# Substitutions in a minibinder against phage recombination protein Bet

A phenylalanine on a strand of the target, phage recombination protein Bet, presents its aromatic ring to both helices of a 63-residue minibinder. All structures and binding effects described here are computed, not measured.

Target sequence: MNREKLTELYKKYDLTADDVFKHQHYVIITRQGIDKIQAIEKIHISYKVIKCEPNFAVFQAYATKEDASVETFGSALKGDNYKDGNCNSWYVAEMAEKRAMSRAVLKLTGFYELGVFGEDESDSFKK

Starting binder: SKLEDLRETAEAMEGYAREIPSLIEELAKAGGAEAREVRRKLRRSVRKFGIMQNIFQMQFAEL

Backbone model:
């Protein structure tokens, strides 16, 4: 993990201890922190609903800032554990949207390449 | 090891879970600006507990 680059990004986006959570190798930015990044970079996001059912949703986020763009996907399949699904709440559409948004913001700003995830991206918390 | 990582994550969850009852008691006694600050701390602890729970579930699934 490149701690010097992370420190530069934390300063750039005014991320504080309330915005970043660390455990073992995980570095996780809270929803509040992602909102700060999105606001400072003036990132515009539009969504496309790929699938939306009572227990399964897939959203595509198309995110742009000044001279860059990305497309990401977020999904939520309700299950009792991570072998049966990747979401343990009935709000699958909201979770899918948040996951897509979080990925888009962090990819556009270089956090994702450093292994940093948003708090809603629990399906990406692999080693 | 995977088992040691799982144990450490469980211990972190326990730490956050211990904070919550104390913050709830503080909130019950607090008023005005103090209550707003205690409520903010309580929300933060509950959120951290939730993040650790997600990490725990993922680590457990990989056993």

That ring is Bet's F21, and the binder's Y16, K48, I51 and M52 initially gather around it. The binder's second helix supplies most of the interface, including salt bridges to Bet's D18 and E119, while its first helix hydrogen-bonds to Bet's H23 and Q24. Substitutions always refer to the binder.

## N54V+Q59F

Q: What happens when two amides on the second helix turn hydrophobic?

A: N54V+Q59F is predicted to impair binding severely. In the starting design, N54 rests against Bet's S122 and Q59 hydrogen-bonds to Bet's Q24. Phenylalanine cannot make that bond, which may matter, but the variant has no reliable placement and neither substitution is tested alone.

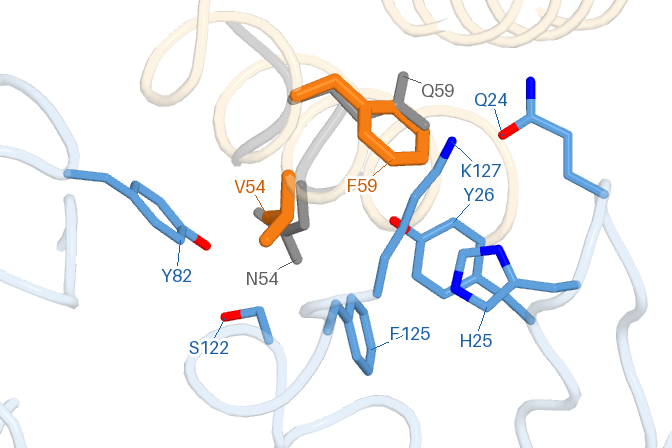
N54V+Q59F overlaid on the earlier pose near Bet's Q24 and S122, with old side chains gray, new ones orange and target residues blue. In every panel, a dashed line is a polar contact in that particular model; some don't hold up in repeat predictions, and the text doesn't count them.

## R44H+N54S

Q: How do shorter polar side chains fare at 44 and 54?

A: R44H+N54S leaves predicted binding about the same, so the starting design stays. H44 replaces the salt bridge to Bet's D18 with a hydrogen bond and packing, perhaps a fair exchange. S54 only grazes Bet's Y82 and S122.

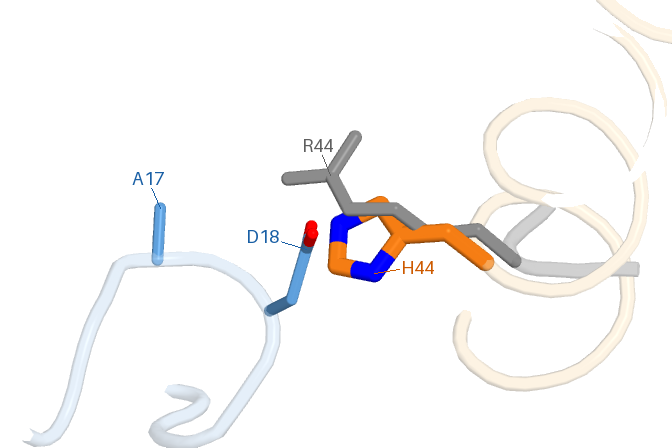
R44H beside Bet's A17 and D18.

## E8R+K48A

Q: What follows from reversing a charge on the first helix and trimming a lysine on the second?

A: E8R+K48A makes little difference to predicted binding and is not kept. Position 8 loses its hydrogen bond to Bet's Q24, while A48 still touches Bet's F21. The binder's R44 now reaches that ring too, possibly compensating for the shorter side chain.

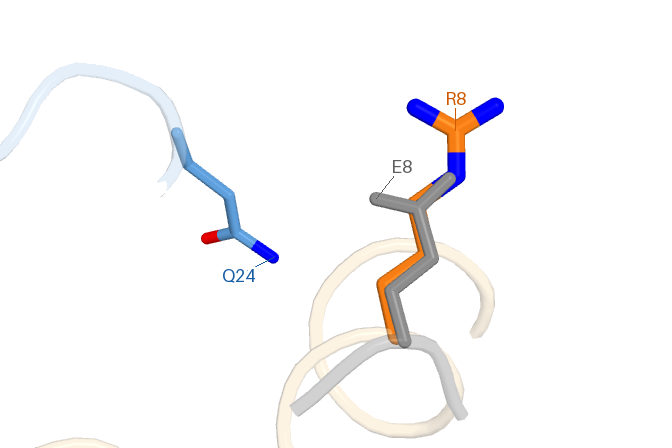
E8R near Bet's Q24.

## K48F

Q: Does an aromatic ring suit position 48?

A: K48F is predicted to improve binding greatly and becomes the best design so far. Like lysine, phenylalanine lies against Bet's F21, but it also reaches Bet's T30. The binder's I55 gains contact with that same F21, and R44 packs against Bet's D18. A rigid, uncharged ring probably covers this patch better than a flexible, charged chain.

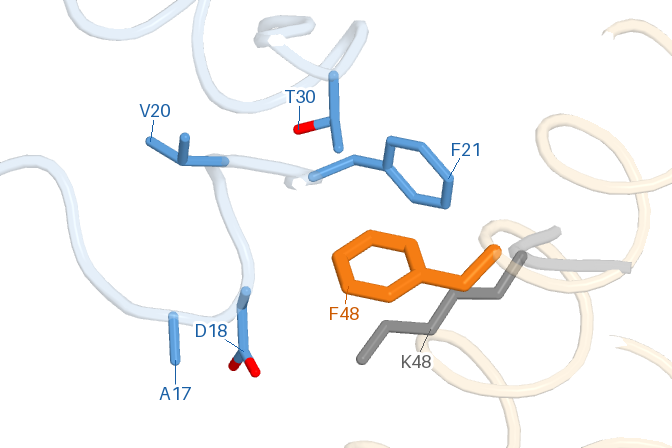
K48F among Bet's V20, F21 and T30.

## R44H

Q: With F48 in place, what does histidine do at 44?

A: R44H is predicted to impair binding sharply. Arginine provides packing and a salt bridge at Bet's D18, whereas the variant cannot be placed with confidence. Histidine is shorter and mostly neutral, yet it is tolerated in R44H+N54S. The surrounding sequence seems to matter, in a way the contacts do not explain.

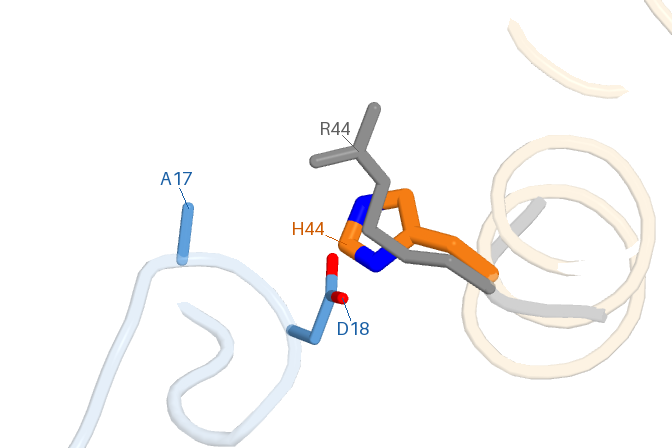
R44H superimposed on the earlier pose, by Bet's A17 and D18.

## R44M+I51G

Q: What if 44 loses its charge and 51 its side chain?

A: R44M+I51G is predicted to impair binding heavily, leaving no dependable model of the complex. Methionine cannot form R44's salt bridge to Bet's D18. Glycine cannot fill I51's place among Bet's F21, I28 and E119, and it tends to loosen helices. Either loss could be responsible.

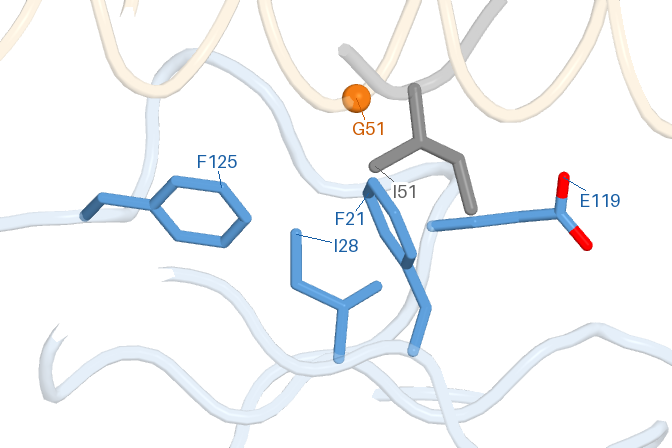
I51G with Bet's F21, I28 and E119.

## N54E+I55M

Q: How does the binder respond to glutamate at 54 and methionine at 55?

A: The prediction is that N54E+I55M greatly impairs binding. Beforehand, N54 only brushes Bet's Y82 and S122, while I55 nestles against Bet's F21, H23 and Y26. Flexible methionine may fit those rings less well, but the variant's placement is too uncertain to tell.

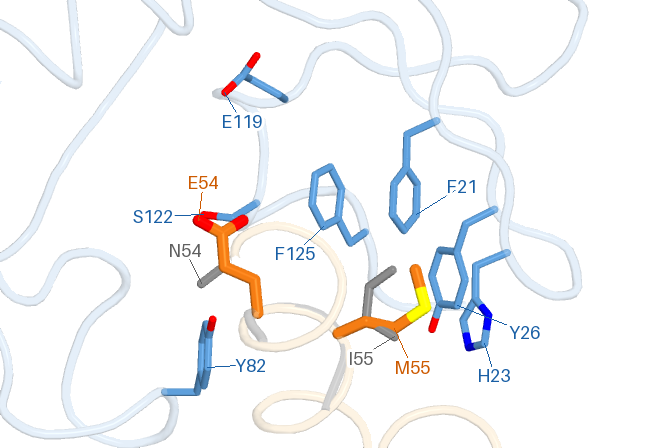
N54E+I55M laid onto the earlier pose, near Bet's F21, H23, Y26 and Y82.

## F48Y

Q: What does a hydroxyl on the ring at 48 change?

A: Small as it is, F48Y is predicted to impair binding severely. Tyrosine still meets Bet's F21 and adds a hydrogen bond to the backbone of Bet's A17, but leaves Bet's T30. The binder's R44, I51 and I55 also lose packing against Bet's D18, I28 and F21, respectively. Accommodating the hydroxyl may shift the helix at a cost the new bond cannot repay.

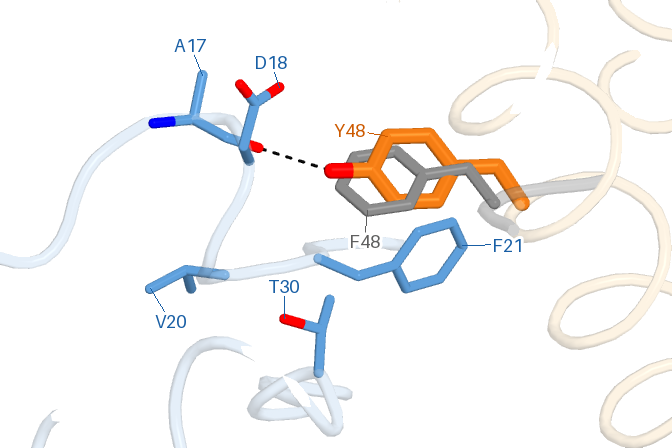
F48Y beside Bet's A17, F21 and T30.

## M52I

Q: How does a branched side chain compare with methionine at 52?

A: M52I is predicted to improve binding, and it joins K48F in the best design so far. Both side chains touch Bet's F21 and H23, while the binder's I55 trades Bet's H23 for Bet's F125. The stiffer isoleucine may seat this stretch of helix more snugly.

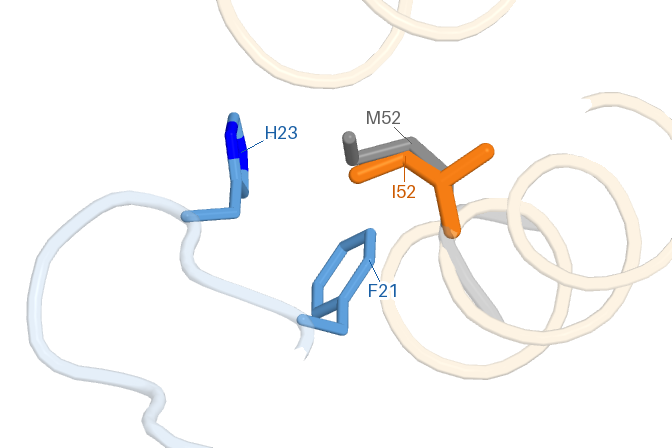
M52I against Bet's F21 and H23.

## G15F+I52L

Q: What comes of a ring at 15 and leucine at 52?

A: G15F+I52L is expected to impair binding. Position 15, on the first helix, has no lasting target contact either way. L52 keeps Bet's F21 and H23, but the binder's I55 returns to that histidine and loses Bet's F21 and F125. Branching at 52 may therefore steer nearby packing, though G15F could also contribute.

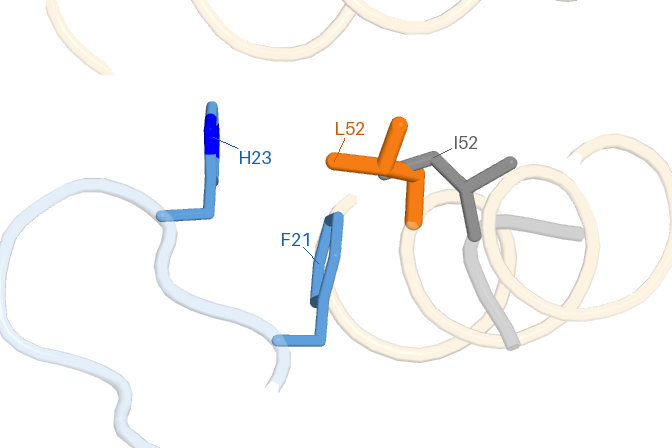
I52L next to Bet's F21 and H23.

## R47Y+I52V

Q: How do tyrosine at 47 and valine at 52 perform?

A: Together, R47Y+I52V are predicted to impair binding. R47 lies along Bet's T30 and E119, whereas tyrosine merely skims the glutamate and offers it no positive charge. Valine, a carbon smaller than isoleucine, keeps Bet's F21 but loses Bet's H23. Both changes plausibly thin the interface.

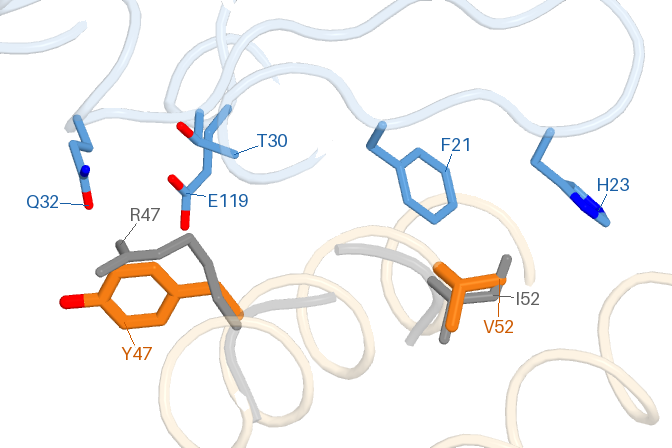
R47Y+I52V with Bet's F21, H23, T30 and E119.

## I51D

Q: What is the effect of an acid at 51?

A: I51D is predicted to impair binding drastically, and no trustworthy bound arrangement emerges. Isoleucine sits among Bet's F21, I28 and E119. Aspartate would bury a negative charge beside hydrophobic groups and another acid, a likely reason for the result.

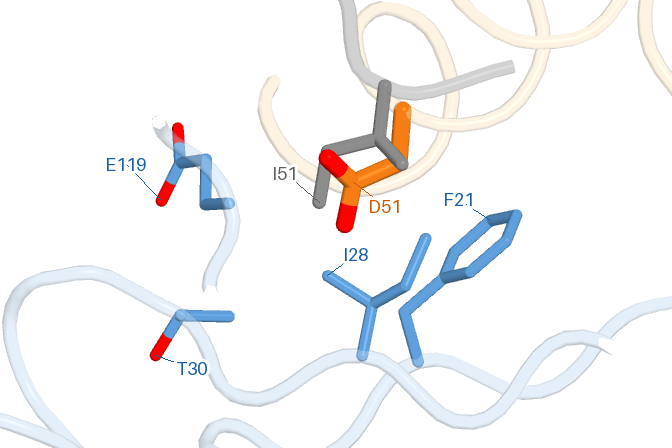
I51D placed on the earlier pose, amid Bet's F21, I28 and E119.

## R44K+N54E

Q: What happens with lysine at 44 and glutamate at 54?

A: R44K+N54E is predicted to improve binding, and both substitutions are carried forward. Lysine gives up arginine's hydrogen bond to the backbone of Bet's A17 but preserves the packing and salt bridge at Bet's D18. Position 54 exchanges contact with Bet's S122 for a hydrogen bond to Bet's Y82, plausibly through glutamate's longer reach. Neither earns the credit alone, but the result casts suspicion on I55M in the earlier N54E+I55M.

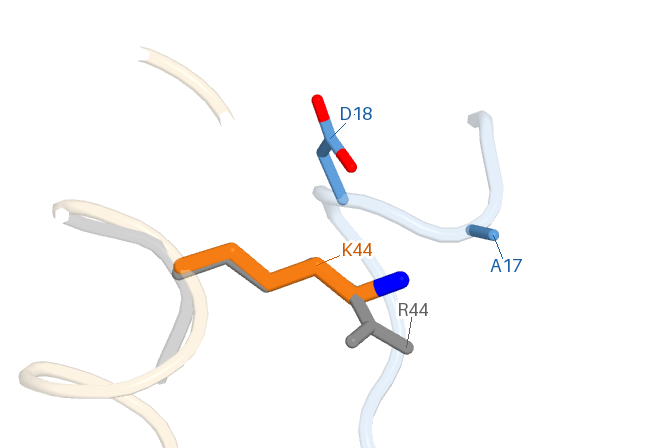
R44K near Bet's A17 and D18.

## E54L

Q: Does leucine suit position 54?

A: E54L is predicted to impair binding relative to the new best design so far. The hydrogen bond to Bet's Y82 disappears, and leucine makes only glancing contact with that tyrosine and Bet's S122. This single substitution suggests that a polar partner is useful here.

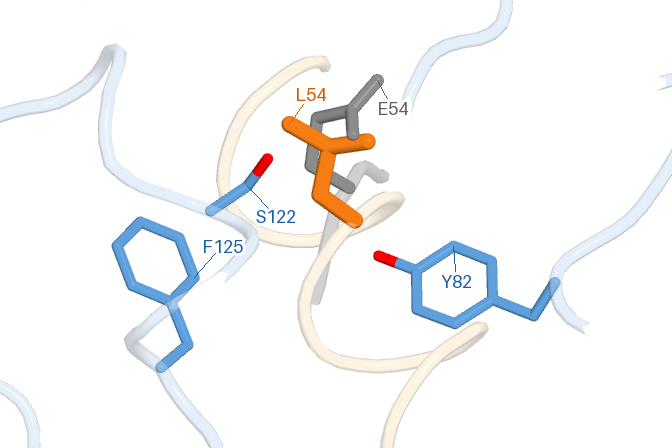
E54L beside Bet's Y82, S122 and F125.

## E8H+M58R

Q: What do histidine at 8 and arginine at 58 bring?

A: In the prediction, E8H+M58R impairs binding. H8 retains the hydrogen bond to Bet's Q24 and adds packing with Bet's H23. Position 58 leaves Bet's Y82 and K126 for Bet's F125. Repulsion between arginine and the target lysine is possible, although the two substitutions are not separated.

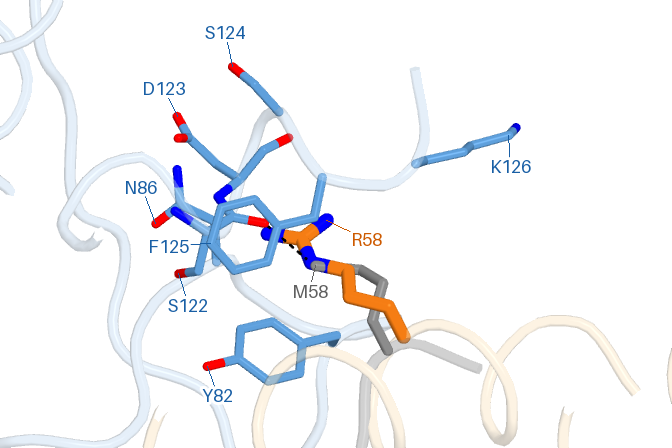
M58R among Bet's Y82, F125 and K126.

## R47A+F48L

Q: How do smaller aliphatic residues fare at 47 and 48?

A: R47A+F48L is predicted to impair binding by a wide margin. Alanine removes a close like-charge approach to Bet's R31, but also the salt bridge to Bet's E119 and contact with Bet's T30. Leucine still touches Bet's F21, without an aromatic face. Lost charge pairing and poorer ring packing may both count.

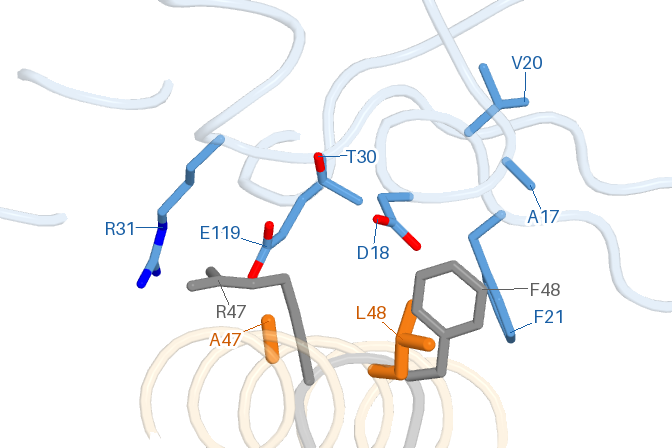
R47A+F48L with Bet's F21, T30, R31 and E119.

## I51V+A61L

Q: What if 51 shrinks while 61 grows?

A: I51V+A61L is expected to impair binding greatly. Valine keeps isoleucine's partners, Bet's F21, I28 and E119. Near the end of the helix, L61 stays against Bet's Y82 but loses alanine's backbone hydrogen bond to Bet's K83. Looser filling at 51 or crowding at 61 is conceivable, though the contacts, with gains and losses elsewhere, do not explain so large an effect.

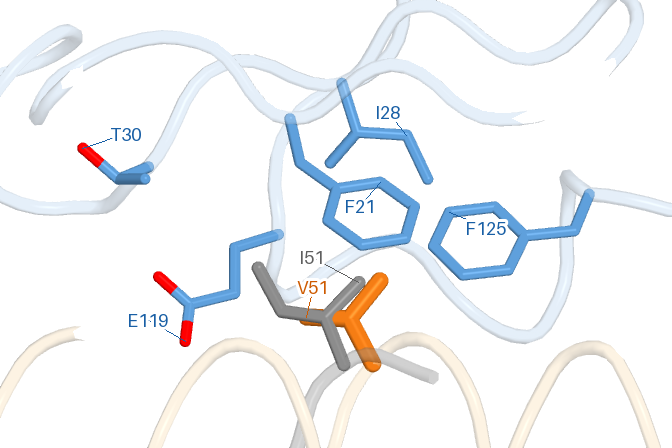
I51V facing Bet's F21, I28 and E119.

## M58V

Q: How does valine compare with methionine at 58?

A: Predicted binding is essentially unchanged by M58V, which is not adopted. Valine maintains contact with Bet's Y82 and K126 and adds Bet's F125, suggesting some freedom in hydrophobic shape here.

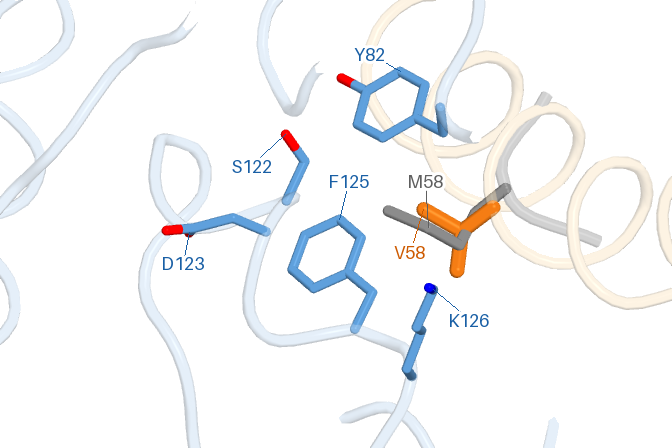
M58V beside Bet's Y82, F125 and K126.

## R44K+K48F+M52I+N54E

The best design overall carries R44K+K48F+M52I+N54E. The combination is predicted to improve binding greatly over the start, with a confidently modelled interface.

Final binder: SKLEDLRETAEAMEGYAREIPSLIEELAKAGGAEAREVRRKLRKSVRFFGIIQEIFQMQFAEL

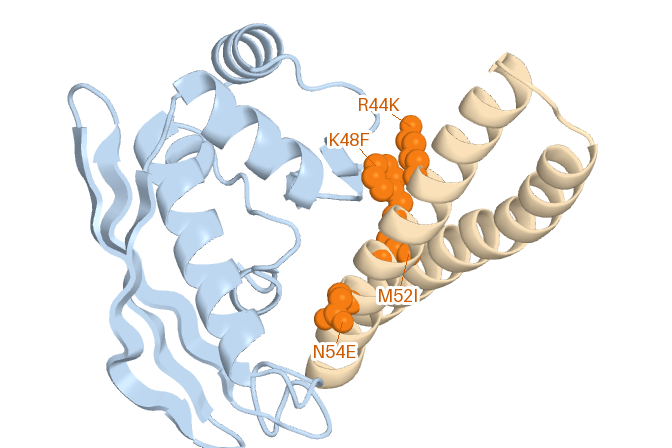
The final complex, with Bet pale blue, the binder pale orange and side chains that differ from the start as orange spheres.

Against Bet, the predictions favor a closely fitted hydrophobic cluster around the target's F21: phenylalanine at binder position 48 and isoleucines at 51, 52 and 55, flanked by the binder's Y16. Single substitutions support the choices at 48 and 52 and argue against an acid at 51, while the evidence at 55 is indirect.

Around that cluster, they favor long, positive side chains at 44 and 47 for Bet's D18 and E119, glutamate at 54 for Bet's Y82, and methionine or valine at 58. The best design also retains hydrogen bonds from its first helix and Q59 to the patch formed by Bet's H23 and Q24.

The clearest things to avoid are tyrosine at 48, aspartate at 51, leucine at 54 and, alongside F48, histidine at 44. Paired substitutions also caution against shrinking 51, reshaping 52 or 55, removing the charge at 47 or placing arginine at 58. An added hydrogen bond is not enough to improve predicted binding when nearby packing suffers.